# Mutating a nanobody against a B12-binding domain-containing protein

The target is a B12-binding domain-containing protein from the Terrabacteria group.

Target sequence: MAQQRKKIKVLLAQFPLETHSRGMFTVAGQLRDAGMEVVLIGNELPERVIETAIQEDVDVIGISTYCGGELALGSDLLKAAEEKGIKDSTVFLMGGIFPPKDIPKLKEMGFSNTFLSATREEIVSCIEKAVAEKRGAS

Starting nanobody, numbered sequentially along the chain: QVQLQESGGGLVQPGGSLRLSCAASGDVSSITRMGWYRQSPGKQRELVATISSRGVIYHVYSVKGRFTISRENAKNAWYLQMNSLKPEDTGVYYCHASRLLLPSSWGQGTQVTVSS

Co-folded model of the target and the binder:
Amino acid sequence: MAQQRKKIKVLLAQFPLETHSRGMFTVAGQLRDAGMEVVLIGNELPERVIETAIQEDVDVIGISTYCGGELALGSDLLKAAEEKGIKDSTVFLMGGIFPPKDIPKLKEMGFSNTFLSATREEIVSCIEKAVAEKRGAS
Amino acid sequence: QVQLQESGGGLVQPGGSLRLSCAASGDVSSITRMGWYRQSPGKQRELVATISSRGVIYHVYSVKGRFTISRENAKNAWYLQMNSLKPEDTGVYYCHASRLLLPSSWGQGTQVTVSS
Repeated sequence: MAQQRKKIKVLLAQFPLETHSRGMFTVAGQLRDAGMEVVLIGNELPERVIETAIQEDVDVIGISTYCGGELALGSDLLKAAEEKGIKDSTVFLMGGIFPPKDIPKLKEMGFSNTFLSATREEIVSCIEKAVAEKRGAS
Repeated sequence: QVQLQESGGGLVQPGGSLRLSCAASGDVSSITRMGWYRQSPGKQRELVATISSRGVIYHVYSVKGRFTISRENAKNAWYLQMNSLKPEDTGVYYCHASRLLLPSSWGQGTQVTVSS
């Protein structure tokens, strides 16, 4: 018997000192309209993001950052995920504004995809693709 | 499908110990993480501890040092050893199986009551 596909559950968060939350609310609405479950939390340190992700049993963690720190805080996030046992089973995405030269570094550390555009129409298909790739690698 | 059955709950005095068991059947190989959650009356279900399929363990701060999650692969069983129990540990304890992009599963729950 084929197993039923579950709703993708996404945790959306911003790193500390981020002040631009409207894009995050818009993305949350778009993901919900596409049939995803969304847990939206405010500005949080990497450790708290990971603790919430475990509590809520999410499939995807999406981080928005506009004020720098993407490499250092992104690294802290993935380190916390590894230490708490969810890095292998969770898709990590980063959006916002950061130098394009950081994209390869973010991917190398474990972010499946990054978003630099103000256009959000492709976010749903990107999440679905990243989730499918993670399932296939398992 | 994964089916989970908890056992080992009961009434115990403060400072006592209990060992909860969770037996899994069905598509057990699809499980990526097992967890124990608890629910006190009037509160939301809260995480207690998890163990990943690779053996990485996480305990929430309030139980660290007192509770130990473990796994027995040969029996498809997971355990929560609870020592130094306190009245605030009282609640219904549930095991939970996370599966990558498949529906998760909850057990029916087992009651733990810590009272003198």

All structures and effects on binding described here come from computational prediction, not from laboratory measurement.

## Round 1: S52P+S98K+L101I

The predicted verdict on S52P+S98K+L101I is that it strongly destabilizes binding. In the starting nanobody, Ser52 of CDR2 grazes target Gly85. In CDR3, Ser98 hydrogen-bonds to target Asp57, and Leu101 rests against target Asp59, Val131 and Arg135.

The variant cannot be placed reliably on the target, so there are no new contacts to inspect. Lysine might seem a natural partner for aspartate, but it may be too long for a site that serine already reaches. Any of the three mutations could be responsible. The starting design remains the current lead.

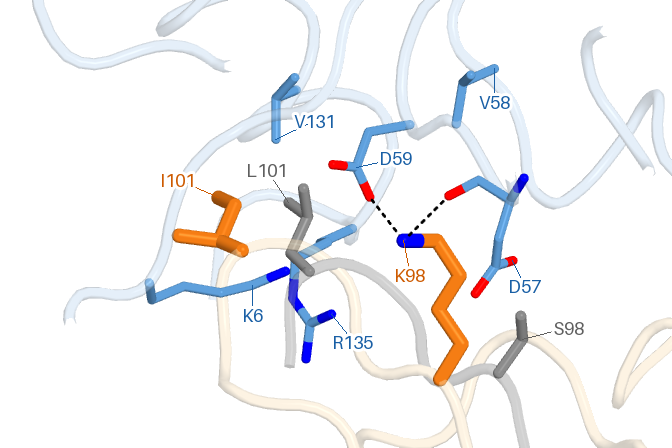
L101I and S98K near target Asp57, Asp59, Val131 and Arg135, with old side chains in gray, new ones in orange and target residues in blue. Each close-up shows one of several predicted models, with close polar atoms joined by dashes; the description keeps to bonds found in a majority of the models.

## Round 2: V56Q

In summary, V56Q is a large predicted setback. Val56 in the binder's CDR2 lies against target Lys84 and Gly85, and with glutamine there, no dependable complex emerges. This mutation comes alone, so the loss belongs to it. A compact nonpolar group probably covers this surface better than a longer, flexible amide that needs hydrogen-bond partners. Valine stays.

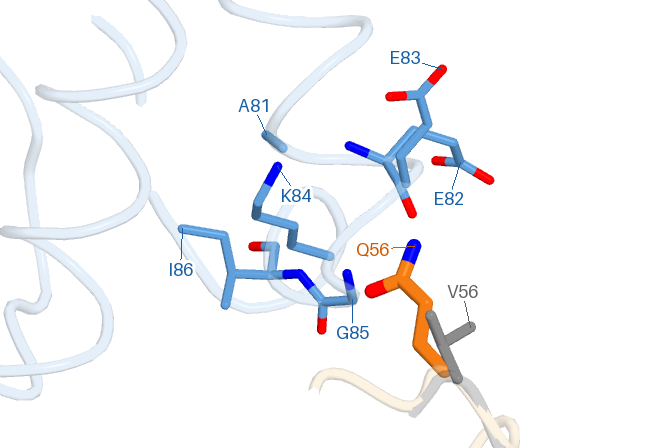
V56Q beside target Glu83, Lys84, Gly85 and Ile86.

## Round 3: S52N+S98G+L102I

As a variant of the current lead, S52N+S98G+L102I is predicted to be a much weaker binder. Before the change, binder Ser52 sits at the edge of target Gly85, Ser98 bonds to target Asp57, and Leu102 leans on target Gln3. Afterward, the binding arrangement is uncertain.

Glycine removes the hydroxyl at position 98 and loosens the backbone, a plausible cost, although its effect cannot be separated from the other two. The combination is dropped.

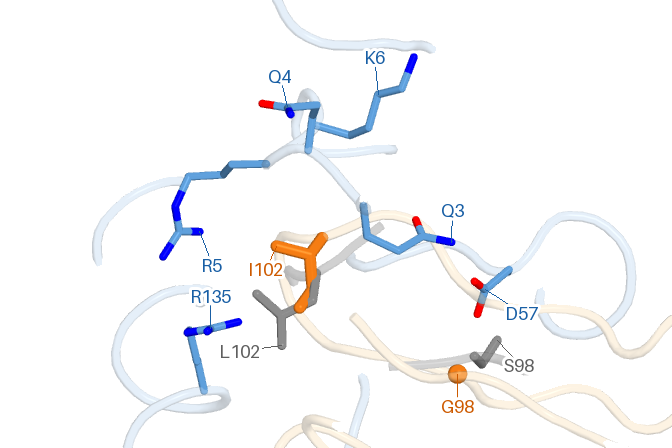
L102I and S98G with target Gln3, Gln4, Lys6 and Asp57.

## Round 4: T50W+R99H

Given T50W+R99H, the variant is expected to fall far short of the current lead in binding. Binder Thr50 only brushes target Ile54, while binder Arg99 hydrogen-bonds to target Gln3. Neither replacement can be located with confidence against the target.

A light contact need not mean spare room, and tryptophan may crowd this site. The shorter histidine might also fail to reach arginine's partner. Neither mutation is kept.

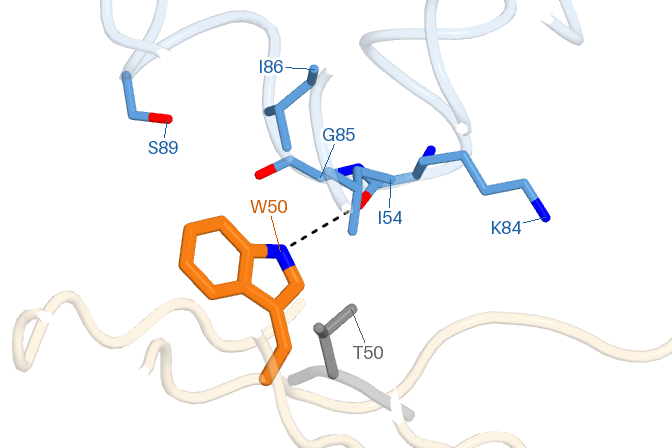
T50W with target Ile54, Lys84, Gly85 and Ile86.

## Round 5: L100E+L101F

Relative to the current lead, L100E+L101F probably binds far worse, according to the prediction. Binder Leu100 nestles against target Ser89, Lys134 and Arg135, and its neighbor Leu101 against target Asp59, Val131 and Arg135. The variant finds no convincing fit and is set aside.

Lysine and arginine have long hydrocarbon stems, so a patch containing them can favor nonpolar packing over an opposite charge. Glutamate may sacrifice that packing, or the rigid ring at position 101 may fit poorly.

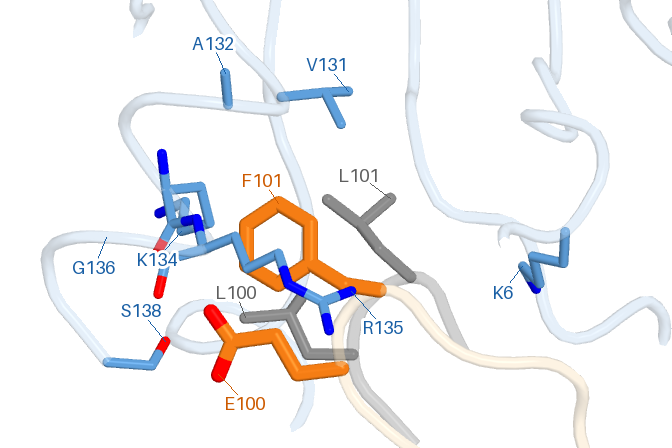
L101F and L100E near target Val131, Lys134 and Arg135.

## Round 6: R54H

Basically, R54H pushes predicted binding downward. Arg54 in the binder's CDR2 lies along target Asp88 and forms a salt bridge with it, whereas the histidine variant has no well-defined placement. Histidine is shorter and mostly uncharged at neutral pH, so loss of the charge pair is a likely explanation. The current lead keeps arginine.

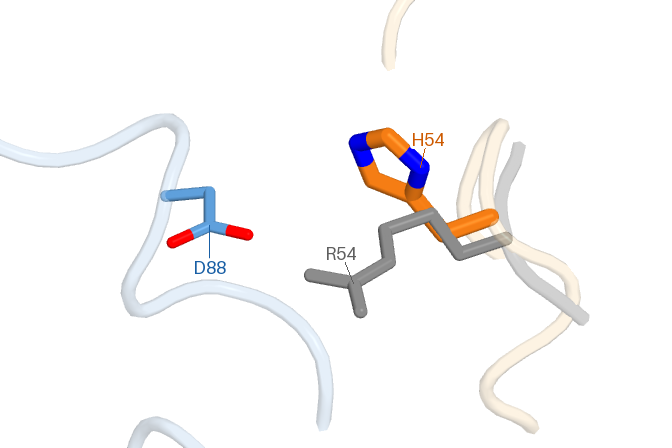
R54H with target Asp88.

## Round 7: S52E+I57M

For S52E+I57M, the computed verdict is a severe destabilization of binding. Both original binder residues make only glancing contact, Ser52 with target Gly85 and Ile57 with target Glu83. The variant's contacts are too uncertain to read. Glutamate may be unwelcome near a target loop that already carries the acidic Asp88, but methionine could also contribute. The pair is discarded.

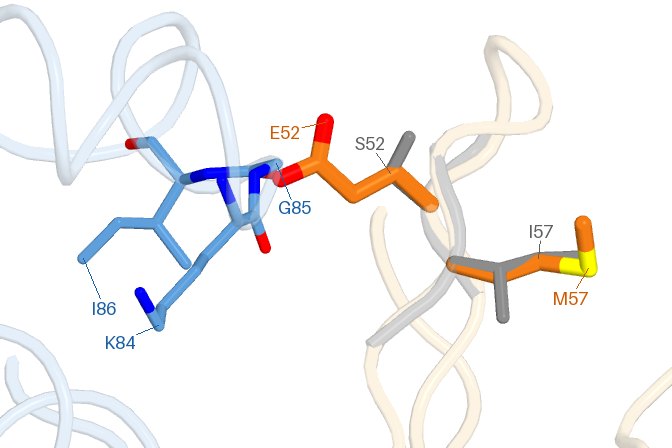
S52E and I57M beside target Lys84, Gly85 and Ile86.

## Round 8: D27N+L100F

D27N+L100F amounts to a predicted improvement. In CDR1, binder Asp27 hydrogen-bonds to target Gln3, while its replacement Asn27 has no lasting contact. In CDR3, Phe100 keeps leucine's contacts with target Ser89, Lys134 and Arg135 and also reaches Val91, on a target strand. Elsewhere, binder Thr32 now settles against target Ser89.

The larger aromatic side chain plausibly fills this patch more completely, though neither mutation is tested alone. Both are carried forward in the new current lead.

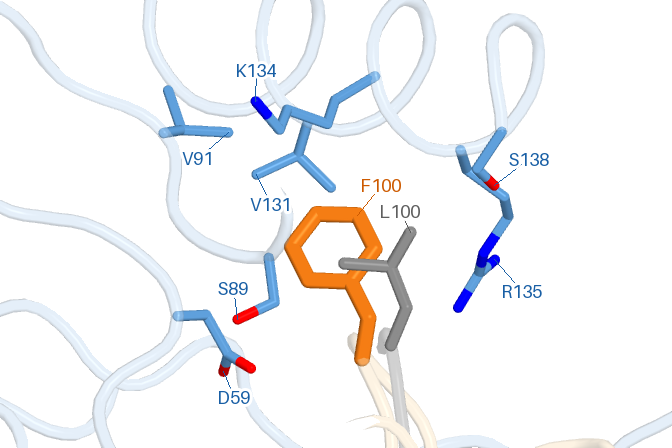
L100F among target Ser89, Val91, Lys134 and Arg135.

## Round 9: R33Y+S98H+L102R

With R33Y+S98H+L102R, the current lead becomes a far weaker binder in the model. Binder Arg33 forms a salt bridge with target Asp57 and touches target Ile86. Binder Ser98 bonds to the same aspartate, and Leu102 at this stage rests on target Gln4.

No trustworthy complex is obtained for the variant. Replacing two polar partners of one carboxylate with rings may dismantle a small network, with an unknown contribution from the new arginine. None of the three is retained.

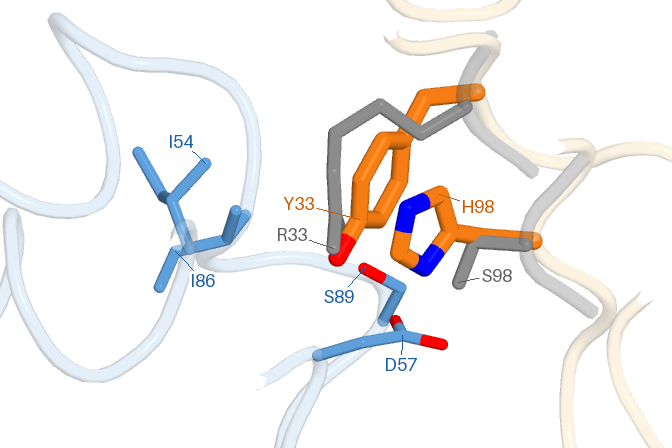
R33Y and S98H around target Ile54, Asp57 and Ile86.

## Round 10: S52N

Given S52N, the nanobody is expected to surpass the current lead in binding. Binder Ser52 by now sits against target Gly85. Asn52 preserves that contact and adds a hydrogen bond to the glycine's backbone, although binder Val56 loses touch with target Lys84.

Glycine leaves its backbone accessible, and the asparagine amide seems to have the reach to use it. The same mutation was part of the setback in round 3, suggesting that its companions or the earlier background caused that loss. S52N joins the current lead.

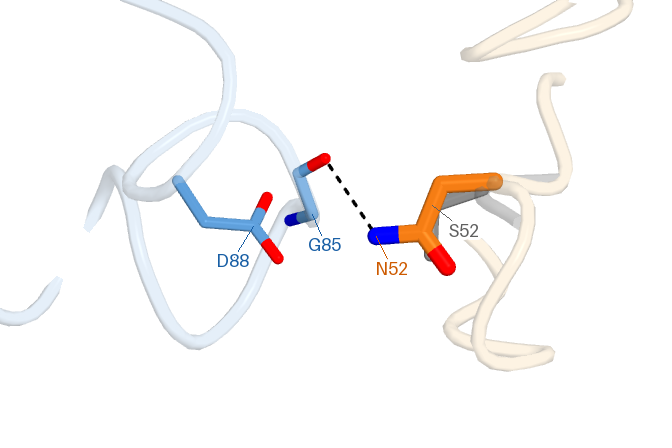
S52N with target Gly85 and Asp88.

## Round 11: I57T

Compared with the current lead, I57T is predicted to bind about the same. Binder position 57 just skims target Glu83, whether it holds isoleucine or the smaller, more polar threonine. A side chain so peripheral probably contributes little either way. The current lead keeps isoleucine.

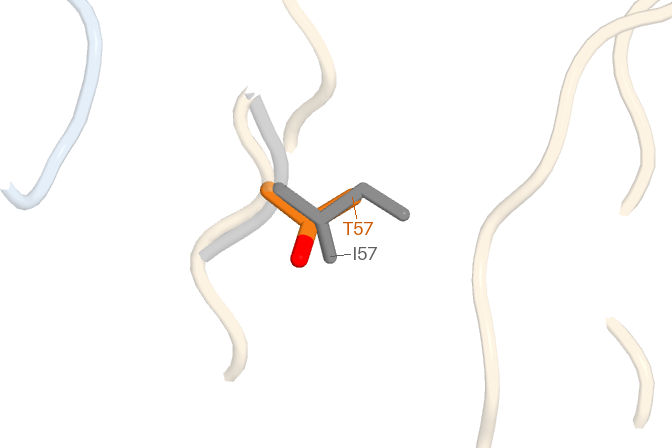
I57T, with no target residue close enough to be drawn.

## Round 12: R54Y+R99S+S104T

Put simply, R54Y+R99S+S104T drives computed binding sharply down. Binder Arg54 pairs with target Asp88, while Arg99 and Ser104 make only faint contact with target Lys6 and Asp57, respectively. The variant has no reliable bound arrangement.

Tyrosine cannot supply the positive charge for a salt bridge, which echoes round 6. The drop is larger here, and the two CDR3 mutations may share the blame. The current lead is unchanged.

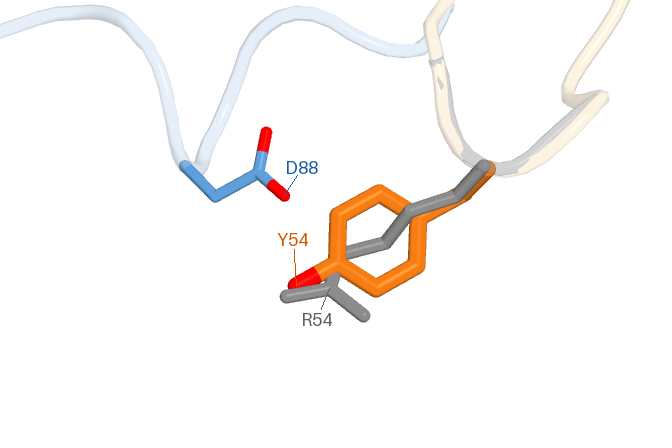
R54Y with target Asp88.

## Round 13: I57T+L101G+P103A

The modelled verdict on I57T+L101G+P103A is that it stabilizes binding. Binder Leu101 has a backbone-to-backbone hydrogen bond with target Lys6 and lies against target Asp59, Val131 and Arg135. Gly101 trades these for a hydrogen bond from its backbone to target Asp59. Binder Pro103 rests on target Lys6, whereas Ala103 only grazes target Gln4 and Lys6. Binder position 57 remains marginal to target Glu83.

The binder's neighboring residues take over the surface that leucine vacates: Phe100 gains target Asp59 and Val131, and Leu102 gains target Arg135. A smaller, more flexible loop may let them settle in. Since I57T alone is neutral, the CDR3 mutations are the likelier cause, but their shares are unknown. All three enter the current lead.

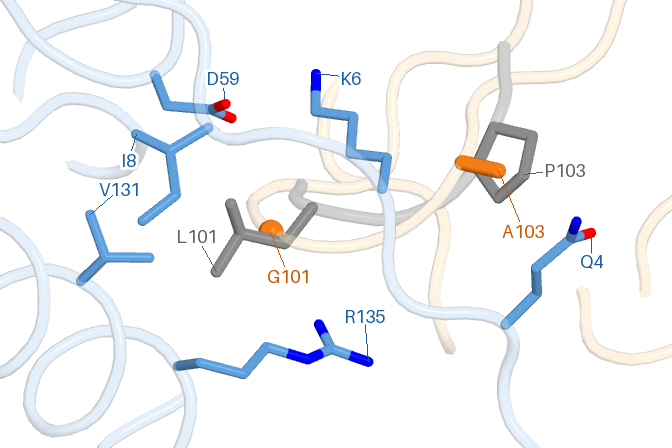
L101G and P103A near target Gln4, Lys6, Asp59, Val131 and Arg135.

## Round 14: R33Y+G101L

In short, R33Y+G101L is a major setback for predicted binding. In the current lead, Arg33 pairs with target Asp57 and contacts target Ile86, while the Gly101 backbone bonds to target Asp59. How the variant would sit on the target is unresolved.

Both variants containing R33Y fare badly, whereas leucine at 101 is tolerated in earlier leads. That points toward the lost salt bridge, although restoring leucine could also disturb the rearranged CDR3. Neither mutation is adopted.

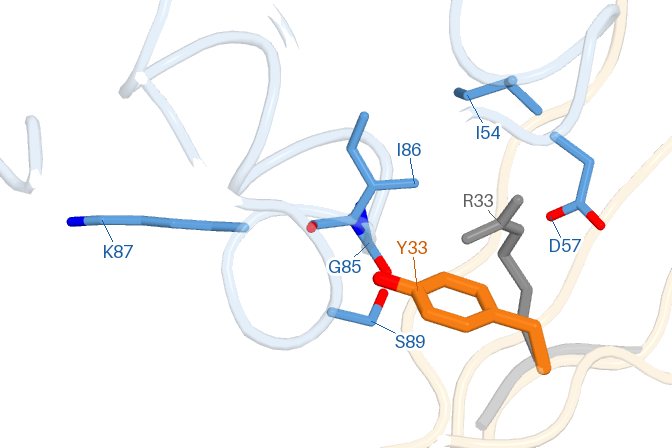
R33Y with target Ile54, Asp57, Ile86 and Ser89.

## Round 15: R54K

As a variant of the current lead, R54K is predicted to be about as effective a binder. Binder Arg54 now forms salt bridges with target Glu82 and Asp88, and Lys54 keeps only the one to Asp88. Binder Val56 regains target Lys84, while Phe100 loses target Val91.

Taken with the histidine and tyrosine variants, this suggests that a long, positively charged side chain matters more than arginine specifically. With no clear gain, the current lead retains Arg54.

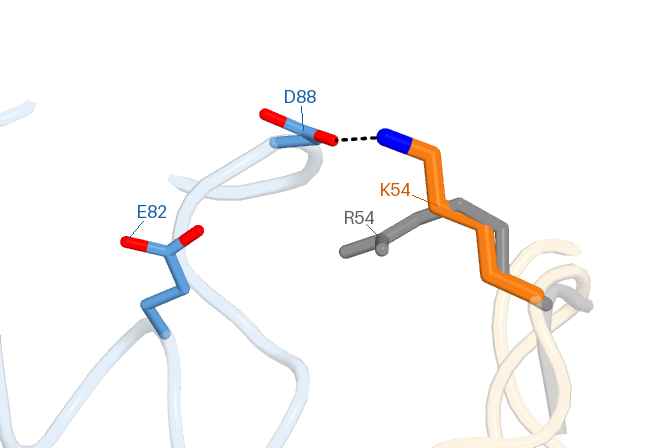
R54K with target Glu82 and Asp88.

## The resulting design

The best design overall is the lead from round 13, carrying D27N+S52N+I57T+L100F+L101G+P103A. It is predicted to bind far better than the starting nanobody, and its interface is modelled with confidence.

Final sequence: QVQLQESGGGLVQPGGSLRLSCAASGNVSSITRMGWYRQSPGKQRELVATINSRGVTYHVYSVKGRFTISRENAKNAWYLQMNSLKPEDTGVYYCHASRFGLASSWGQGTQVTVSS

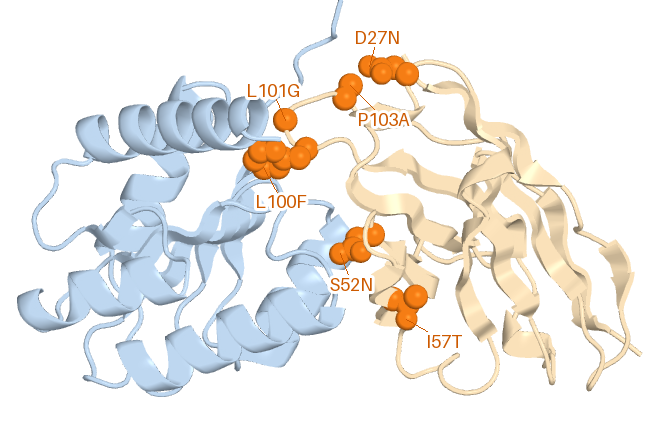
The whole final complex, with the target in pale blue, the binder in pale orange and side chains that differ from the start as orange spheres.

## What this target wants from a binder

The predictions favor long, positive side chains facing the target's acidic loop residues. Binder Arg33 pairs with target Asp57, supported by binder Ser98 and His96, and either arginine or lysine at binder position 54 serves target Asp88. Around target Gly85, they favor a hydrogen-bonding Asn52 and a compact, nonpolar Val56 on the binder.

In CDR3, the favored arrangement is an aromatic Phe100 against target Asp59, Ser89, Val91, Val131, Lys134 and Arg135, followed by a small Gly101 and by Leu102 on target Arg135. The evidence for this comes from combined mutations. Binder Tyr37, Leu47 and Tyr58 hold the target helix around Ile54 and Gln55, but alternatives there are untested, and binder position 57 accepts isoleucine or threonine.

The clearest changes to avoid, on these predictions, are histidine at binder position 54 and glutamine at 56. With less certainty, because they appear only in combinations, the predictions also disfavor replacing Arg33 or Ser98, adding bulk at position 50, and placing glutamate at 52 or 100.